A tyrosine in a surface loop lay at the middle of the site, with the first and third helices of a 69-residue minibinder on either side of it. The target was a nitroreductase domain-containing protein from Actinomycetota. All structures and binding effects described here came from computation, with nothing measured at the bench.

Target sequence: MGEKGAAGDNISFLLSLRAVREFRPDPVPEKVIGDILEVARLSGSASNKQPWEFVVVRDLATLRALAAVKGYAYHLKDAPLGIVPVMAGEREEQESYDEGRLCERIMLAAKAHGVGSSIGWFVGGGVAEVKELLGIPQQRRVRSAISLGYPDRAARRRRGAPARKPLSEIVHEERYG

Starting binder: GLSEEEKQALVEALEKVLAKLHHVHETTGDDEDIQAVAKELEALKKIYEEEGGTQEAKEFIFALEHAIN

Here is the predicted structure of the unmutated complex.
Amino acid sequence: MGEKGAAGDNISFLLSLRAVREFRPDPVPEKVIGDILEVARLSGSASNKQPWEFVVVRDLATLRALAAVKGYAYHLKDAPLGIVPVMAGEREEQESYDEGRLCERIMLAAKAHGVGSSIGWFVGGGVAEVKELLGIPQQRRVRSAISLGYPDRAARRRRGAPARKPLSEIVHEERYG
Amino acid sequence: GLSEEEKQALVEALEKVLAKLHHVHETTGDDEDIQAVAKELEALKKIYEEEGGTQEAKEFIFALEHAIN
Repeated sequence: MGEKGAAGDNISFLLSLRAVREFRPDPVPEKVIGDILEVARLSGSASNKQPWEFVVVRDLATLRALAAVKGYAYHLKDAPLGIVPVMAGEREEQESYDEGRLCERIMLAAKAHGVGSSIGWFVGGGVAEVKELLGIPQQRRVRSAISLGYPDRAARRRRGAPARKPLSEIVHEERYG
Repeated sequence: GLSEEEKQALVEALEKVLAKLHHVHETTGDDEDIQAVAKELEALKKIYEEEGGTQEAKEFIFALEHAIN
């Protein structure tokens, strides 16, 4: 009943998603992690290949090690939770597309529970270091990690949302132009 | 194209831009500082697009483009 009531509420929720890089130390409850992973599990993928696995990281020392890896994932260092997608390593283009879809779903599922999140990326030799740290086979593709936690409201607020082009500049009717 | 030394220099320049972004995010988060980093990235991207580079340079560019916002 209530869940059917509000397209407007659902749209407002989708519009509200923002990257959060500063977190309270409070652990994310196991039920919330389960919901997030279930939403991730049910993501669409090319040919239903479901080319993903996930390493769920709660250990602070491991999170800090990941945050120090070559790349841009520093926000893991003080996060209570990290999720590292592990892609099959078969088709880069398809898996990159599928990975982007599933990461957005993870962030939205977290937001539905009031949990903030942000995506970081590993670069060059950092990718190999992550695989070694987490015991991931070399043939698998690892590129990103998602930091998750309740937002630290006491941290300095970022200035408003980044500017967006108006719809009139980016929507074309029937033909481009 | 770029020589091997020039390709390595591009990677090193991209690493420095990433370190600057990390610093800005840790300290101020100011839009002006973010825009300065974005401008540096754009100059290096142009070199990569026109002259080529390594897979590592491509990966740094990808990471920076998504981290800036």

The tyrosine was target Y72. Binder helix 1 rested on it through L18, L21 and H25, placed H22 against target Y74, and paired E15 and E26 with target K70 and K77, respectively. Helix 3 reached Y72 through A67, laid F60 across target K70 and V123, and gathered F62, A63 and H66 around target W121. This design was the first baseline, and each step was compared with the baseline then standing.

## Step 1: D30M, D31N, E56Y

Together, D30M, D31N and E56Y came out behind in the prediction. Binder E56, in helix 3, had formed a salt bridge with target K70 and leaned on G124, while D30 and D31, where a loop led into helix 2, only grazed target R159. The variant could not be placed reliably. Removing acids near basic target residues was a plausible cost, though no single substitution could be blamed.

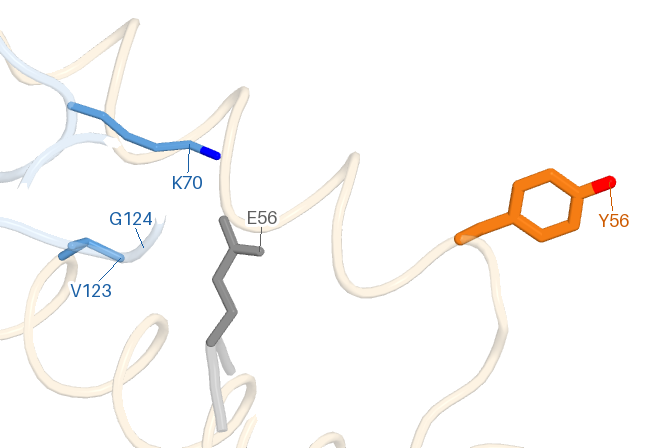
E56Y is overlaid on the earlier design's pose, with the old side chain gray, the new one orange, and target K70, V123 and G124 blue. Throughout, dashed lines are the polar contacts of just the one model drawn; some don't hold up in repeat predictions, and the text doesn't count them.

## Step 2: H25E

H25E, in helix 1, fell behind the baseline. The histidine had sat against target R21 and Y72 and hydrogen-bonded to the tyrosine. Glutamate might seem a natural partner for arginine, but it gave no trustworthy pose, suggesting that the ring's fit mattered more than an opposite charge.

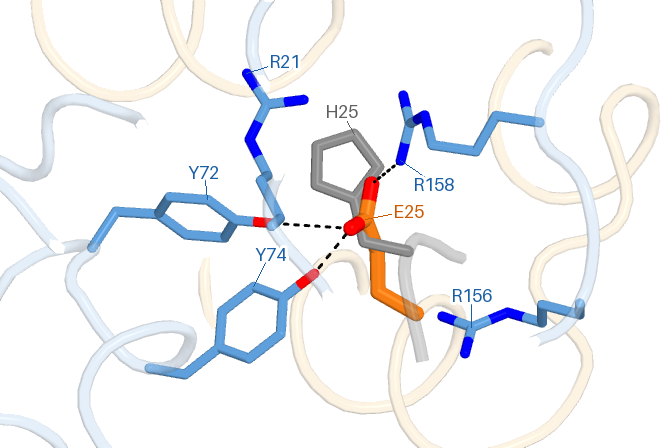
H25E is shown with target R21, Y72, Y74, R156 and R158.

## Step 3: E59N

The prediction put E59N behind as well. From helix 3, the glutamate had hydrogen-bonded to the backbone of target G124. Asparagine is shorter and neutral and may have failed to hold that bond, but the variant's placement was too uncertain to tell.

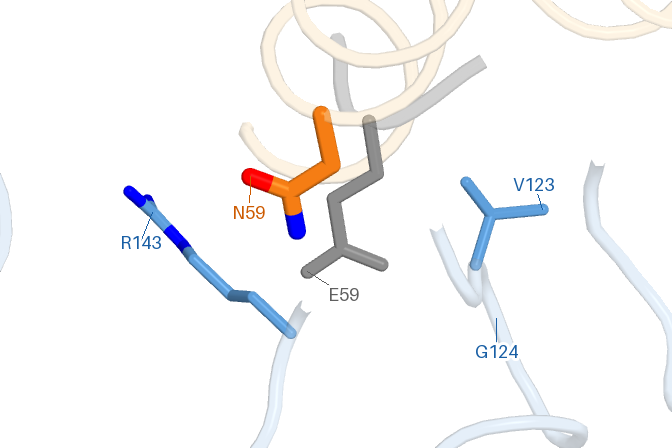
E59N appears beside target V123, G124 and R143.

## Step 4: H22Q

H22Q came out ahead and became the baseline. The histidine, in helix 1, had simply rested on target Y74. Glutamine kept that contact, settled against target Y72 too, and made a backbone hydrogen bond with it. A flexible amide seemed well suited to reaching this polar main chain among the rings.

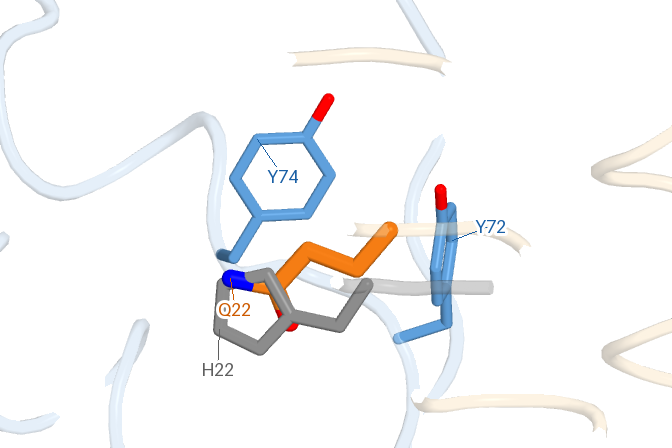
H22Q is drawn with target Y72 and Y74.

## Step 5: Q22F

With Q22F, the design dropped far behind in the prediction. Glutamine had touched target Y72 and Y74 and supplied a hydrogen bond; the phenylalanine variant found no dependable pose. Its ring is bulkier than either histidine or glutamine and has no polar group, so the position probably favored a slimmer, hydrogen-bonding side chain. Q22 stayed.

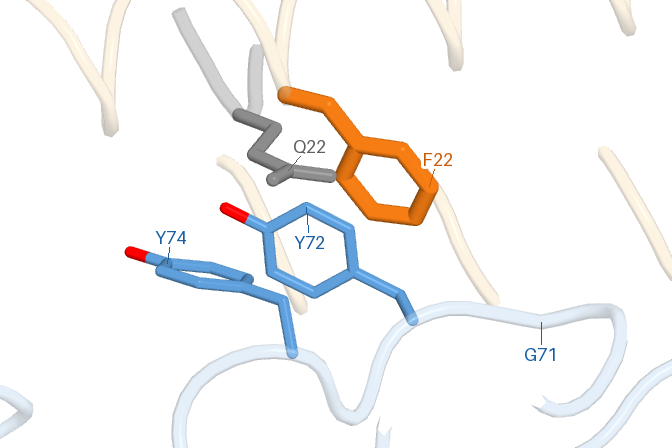
Q22F is shown near target G71, Y72 and Y74.

## Step 6: F60W

F60W, in helix 3, moved the design ahead and was carried forward. Tryptophan retained the phenylalanine's contacts with target K70 and V123 and extended to G71, which binder L18 stopped touching. Glycine leaves the backbone exposed, and the broader ring may have covered that flat patch better.

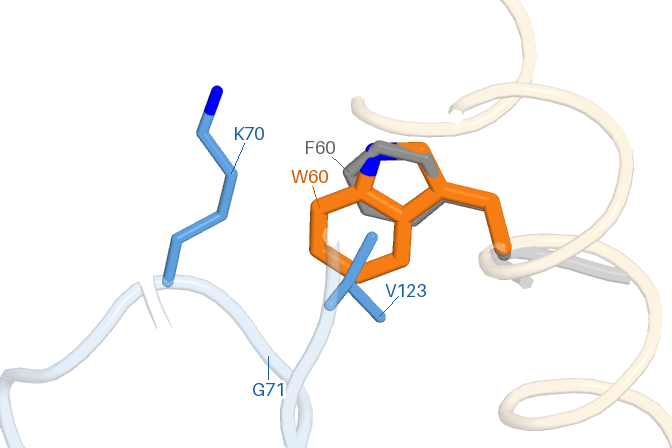
F60W appears with target K70, G71 and V123.

## Step 7: L18A, G29D, W60Y

The combination of L18A, G29D and W60Y came out ahead, and all three entered the baseline. Binder Y60 covered target K70, G71 and V123 as tryptophan had. A18 only brushed target Y72, where leucine had been in full contact, and loop residue D29 stayed peripheral like the glycine, skimming target R21, R156 and R159.

The gains lay elsewhere. Binder E15 recovered its salt bridge to target K70, binder E56 settled against that lysine, and binder L21 made a backbone hydrogen bond with target Y72. Smaller side chains at 18 and 60 may have let the helices seat more closely, but the individual effects could not be separated.

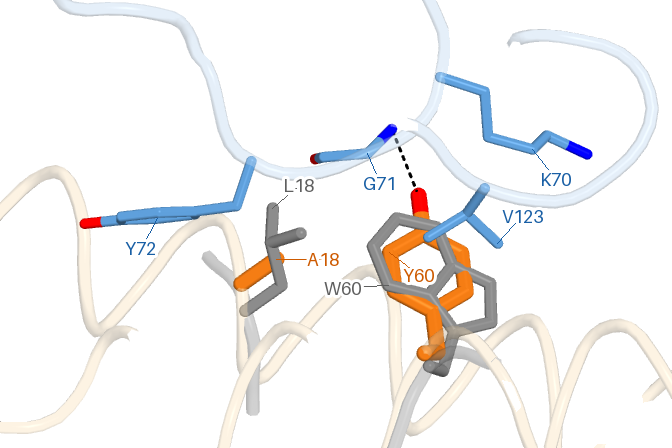
W60Y and L18A are shown with target K70, G71, Y72 and V123.

## Step 8: E56Q, A67M, N69Y

Changing helix 3 with E56Q, A67M and N69Y left the design behind the baseline. M67 kept the alanine's contact with target Y72 and added I119, G120 and a backbone hydrogen bond to R21. Y69 lay on target P162, which asparagine had hardly reached. However, Q56 gave up the salt bridge and close contact with target K70, and binder H66 came away from target W121. Those losses may have outweighed the added surface.

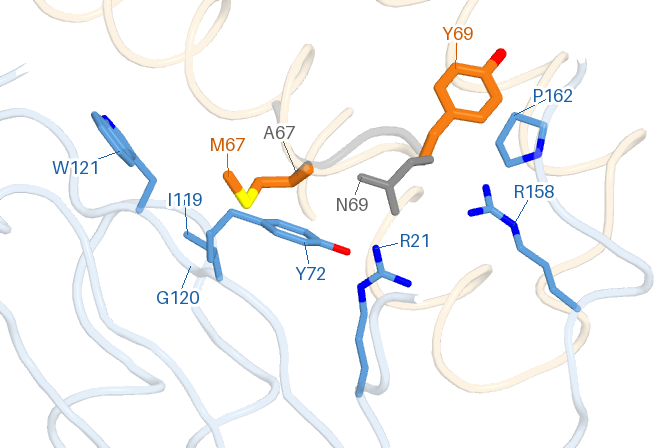
A67M and N69Y are drawn among target R21, Y72, I119, G120, W121 and P162.

## Step 9: L44V

L44V finished level with the baseline and was not kept. Neither leucine nor valine made a lasting target contact from this helix 2 position, consistent with a conservative substitution away from the interface.

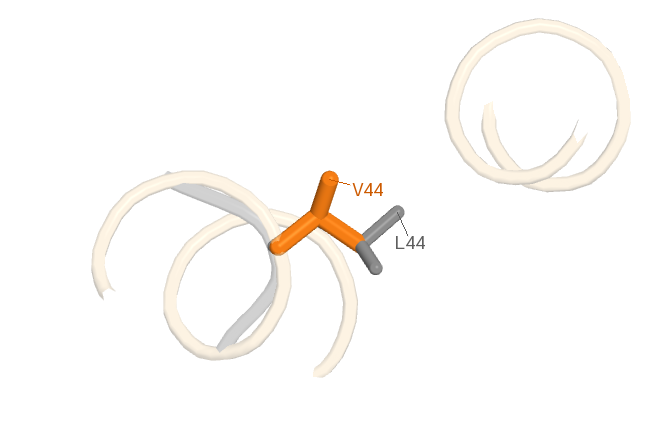
L44V is shown with no target residue near enough to draw.

## Step 10: L64Y

L64Y came out behind in the prediction. Both side chains met target Y72 from helix 3, but with tyrosine, binder E56 no longer lay against target K70 and binder Y60 lost target G71. The larger residue may have nudged the helix off that loop.

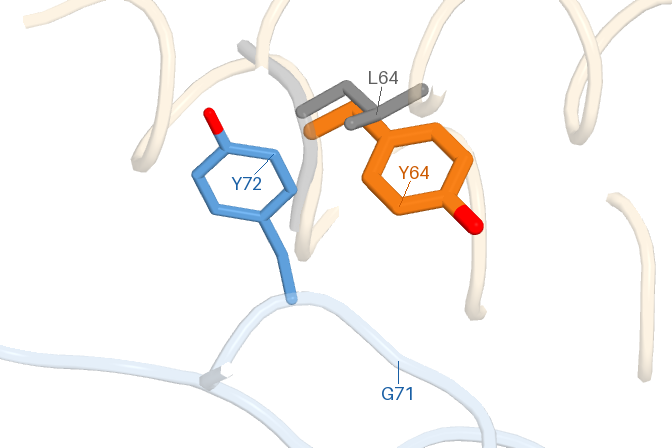
L64Y appears next to target G71 and Y72.

## Step 11: Y60R

The Y60R variant trailed the baseline. Arginine still touched target K70 and V123, but lost G71 and brought a positive charge close to the lysine. Binder E15 and E26 lost their salt bridges to target K70 and K77, and binder E56 its snug fit against K70. Binder D29 gained a salt bridge to target R21 and a contact with R159, apparently too little to offset the likely repulsion and the missing ring.

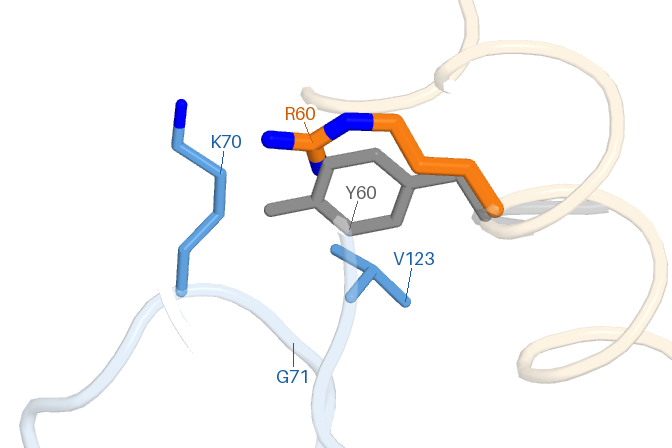
Y60R is shown with target K70, G71 and V123.

## Step 12: E26K, D31Q, E56Q

Made together, E26K, D31Q and E56Q landed behind. The original acids had formed salt bridges with target K77, R159 and K70, respectively, and none survived. K26 still rested on target Y74, Q31 met target P162, and Q56 only skirted target K70 and V123. Lost charge pairing was the simplest reading, though each substitution's share remained unknown.

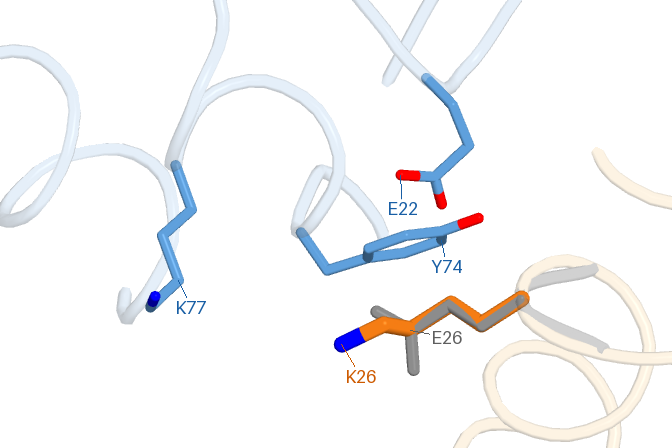
Binder E26K is drawn with target E22, Y74 and K77.

## Step 13: T27D

T27D left the prediction essentially unchanged, so threonine stayed. This loop position had lacked a consistent target contact. Aspartate made a backbone hydrogen bond with target R156, and binder N69 gained one with target R158. The contacts did not explain why these brought no advantage.

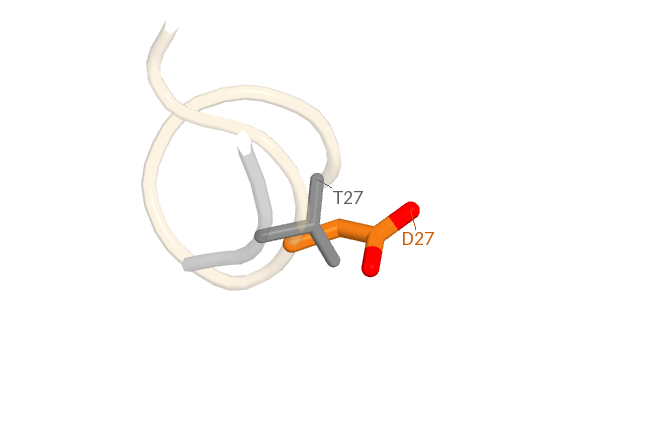
T27D appears without target residues, none being close enough to draw.

## Step 14: E15M, D31A, E56D

The set E15M, D31A and E56D came out far behind. Binder E15 and E56 had both paired with target K70, and binder D31 with target R159; the variant had no reliable placement. Methionine and alanine removed charges, while aspartate kept its charge on a shorter arm. K70 may thus have been left without a well-placed partner, although no substitution was tested alone.

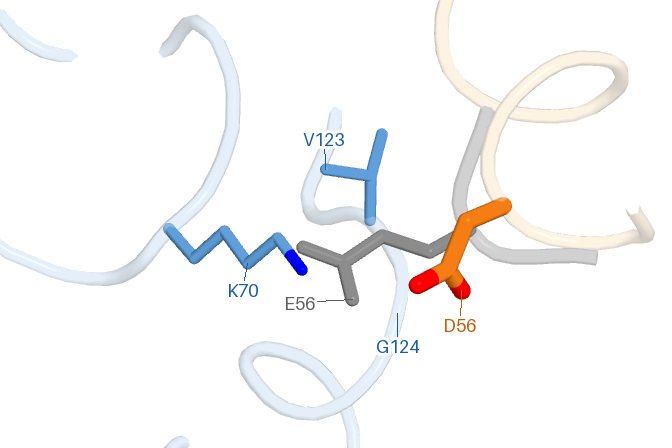
E56D is shown near target K70, V123 and G124.

## Step 15: F62W

F62W ran about even with the baseline, which kept its phenylalanine. Either ring lay against target W121 from helix 3, and tryptophan also reached target R143. The smaller ring seemed to supply most of what this position could offer.

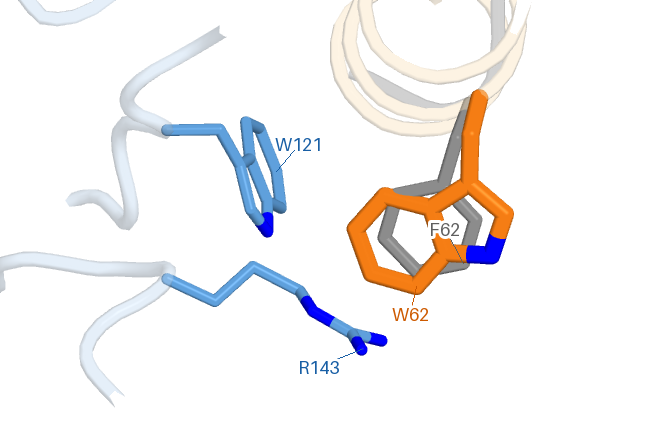
F62W is drawn beside target W121 and R143.

## The resulting design

The best design was the baseline from step 7, carrying L18A, H22Q, G29D and F60Y relative to the start. It came out far ahead of the starting binder in the prediction, with a confidently modelled interface.

Final binder: GLSEEEKQALVEALEKVAAKLQHVHETTDDDEDIQAVAKELEALKKIYEEEGGTQEAKEYIFALEHAIN

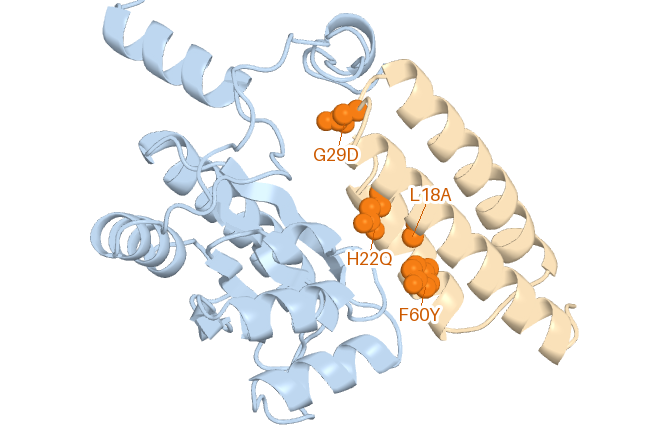
The whole final complex shows the target in pale blue, the binder in pale orange, and side chains that differ from the start as orange spheres.

## What the target favored

The predictions favored a binder that surrounded target Y72 with L21, Q22, H25, L64 and A67. Glutamine suited position 22 best of the residues tried, histidine was preferred at 25, and leucine at 64. Binder position 60 favored a tryptophan or tyrosine ring spanning target K70, G71 and V123. Binder F62, A63 and H66 covered target W121, with tryptophan equally acceptable at 62, and a glutamate at 59 reached the backbone of target G124.

Around this core, the predictions favored acids facing the target's basic residues: binder E15 and E56 toward K70, E26 toward K77, and D31 toward R159, although that evidence came only from grouped substitutions. They argued against stripping those acids, and against phenylalanine at 22, glutamate at 25, asparagine at 59, arginine at 60 and tyrosine at 64. Extra contacts at the rim added little to predicted binding, and did not make up for disturbing the hold on the target loop from K70 to Y72.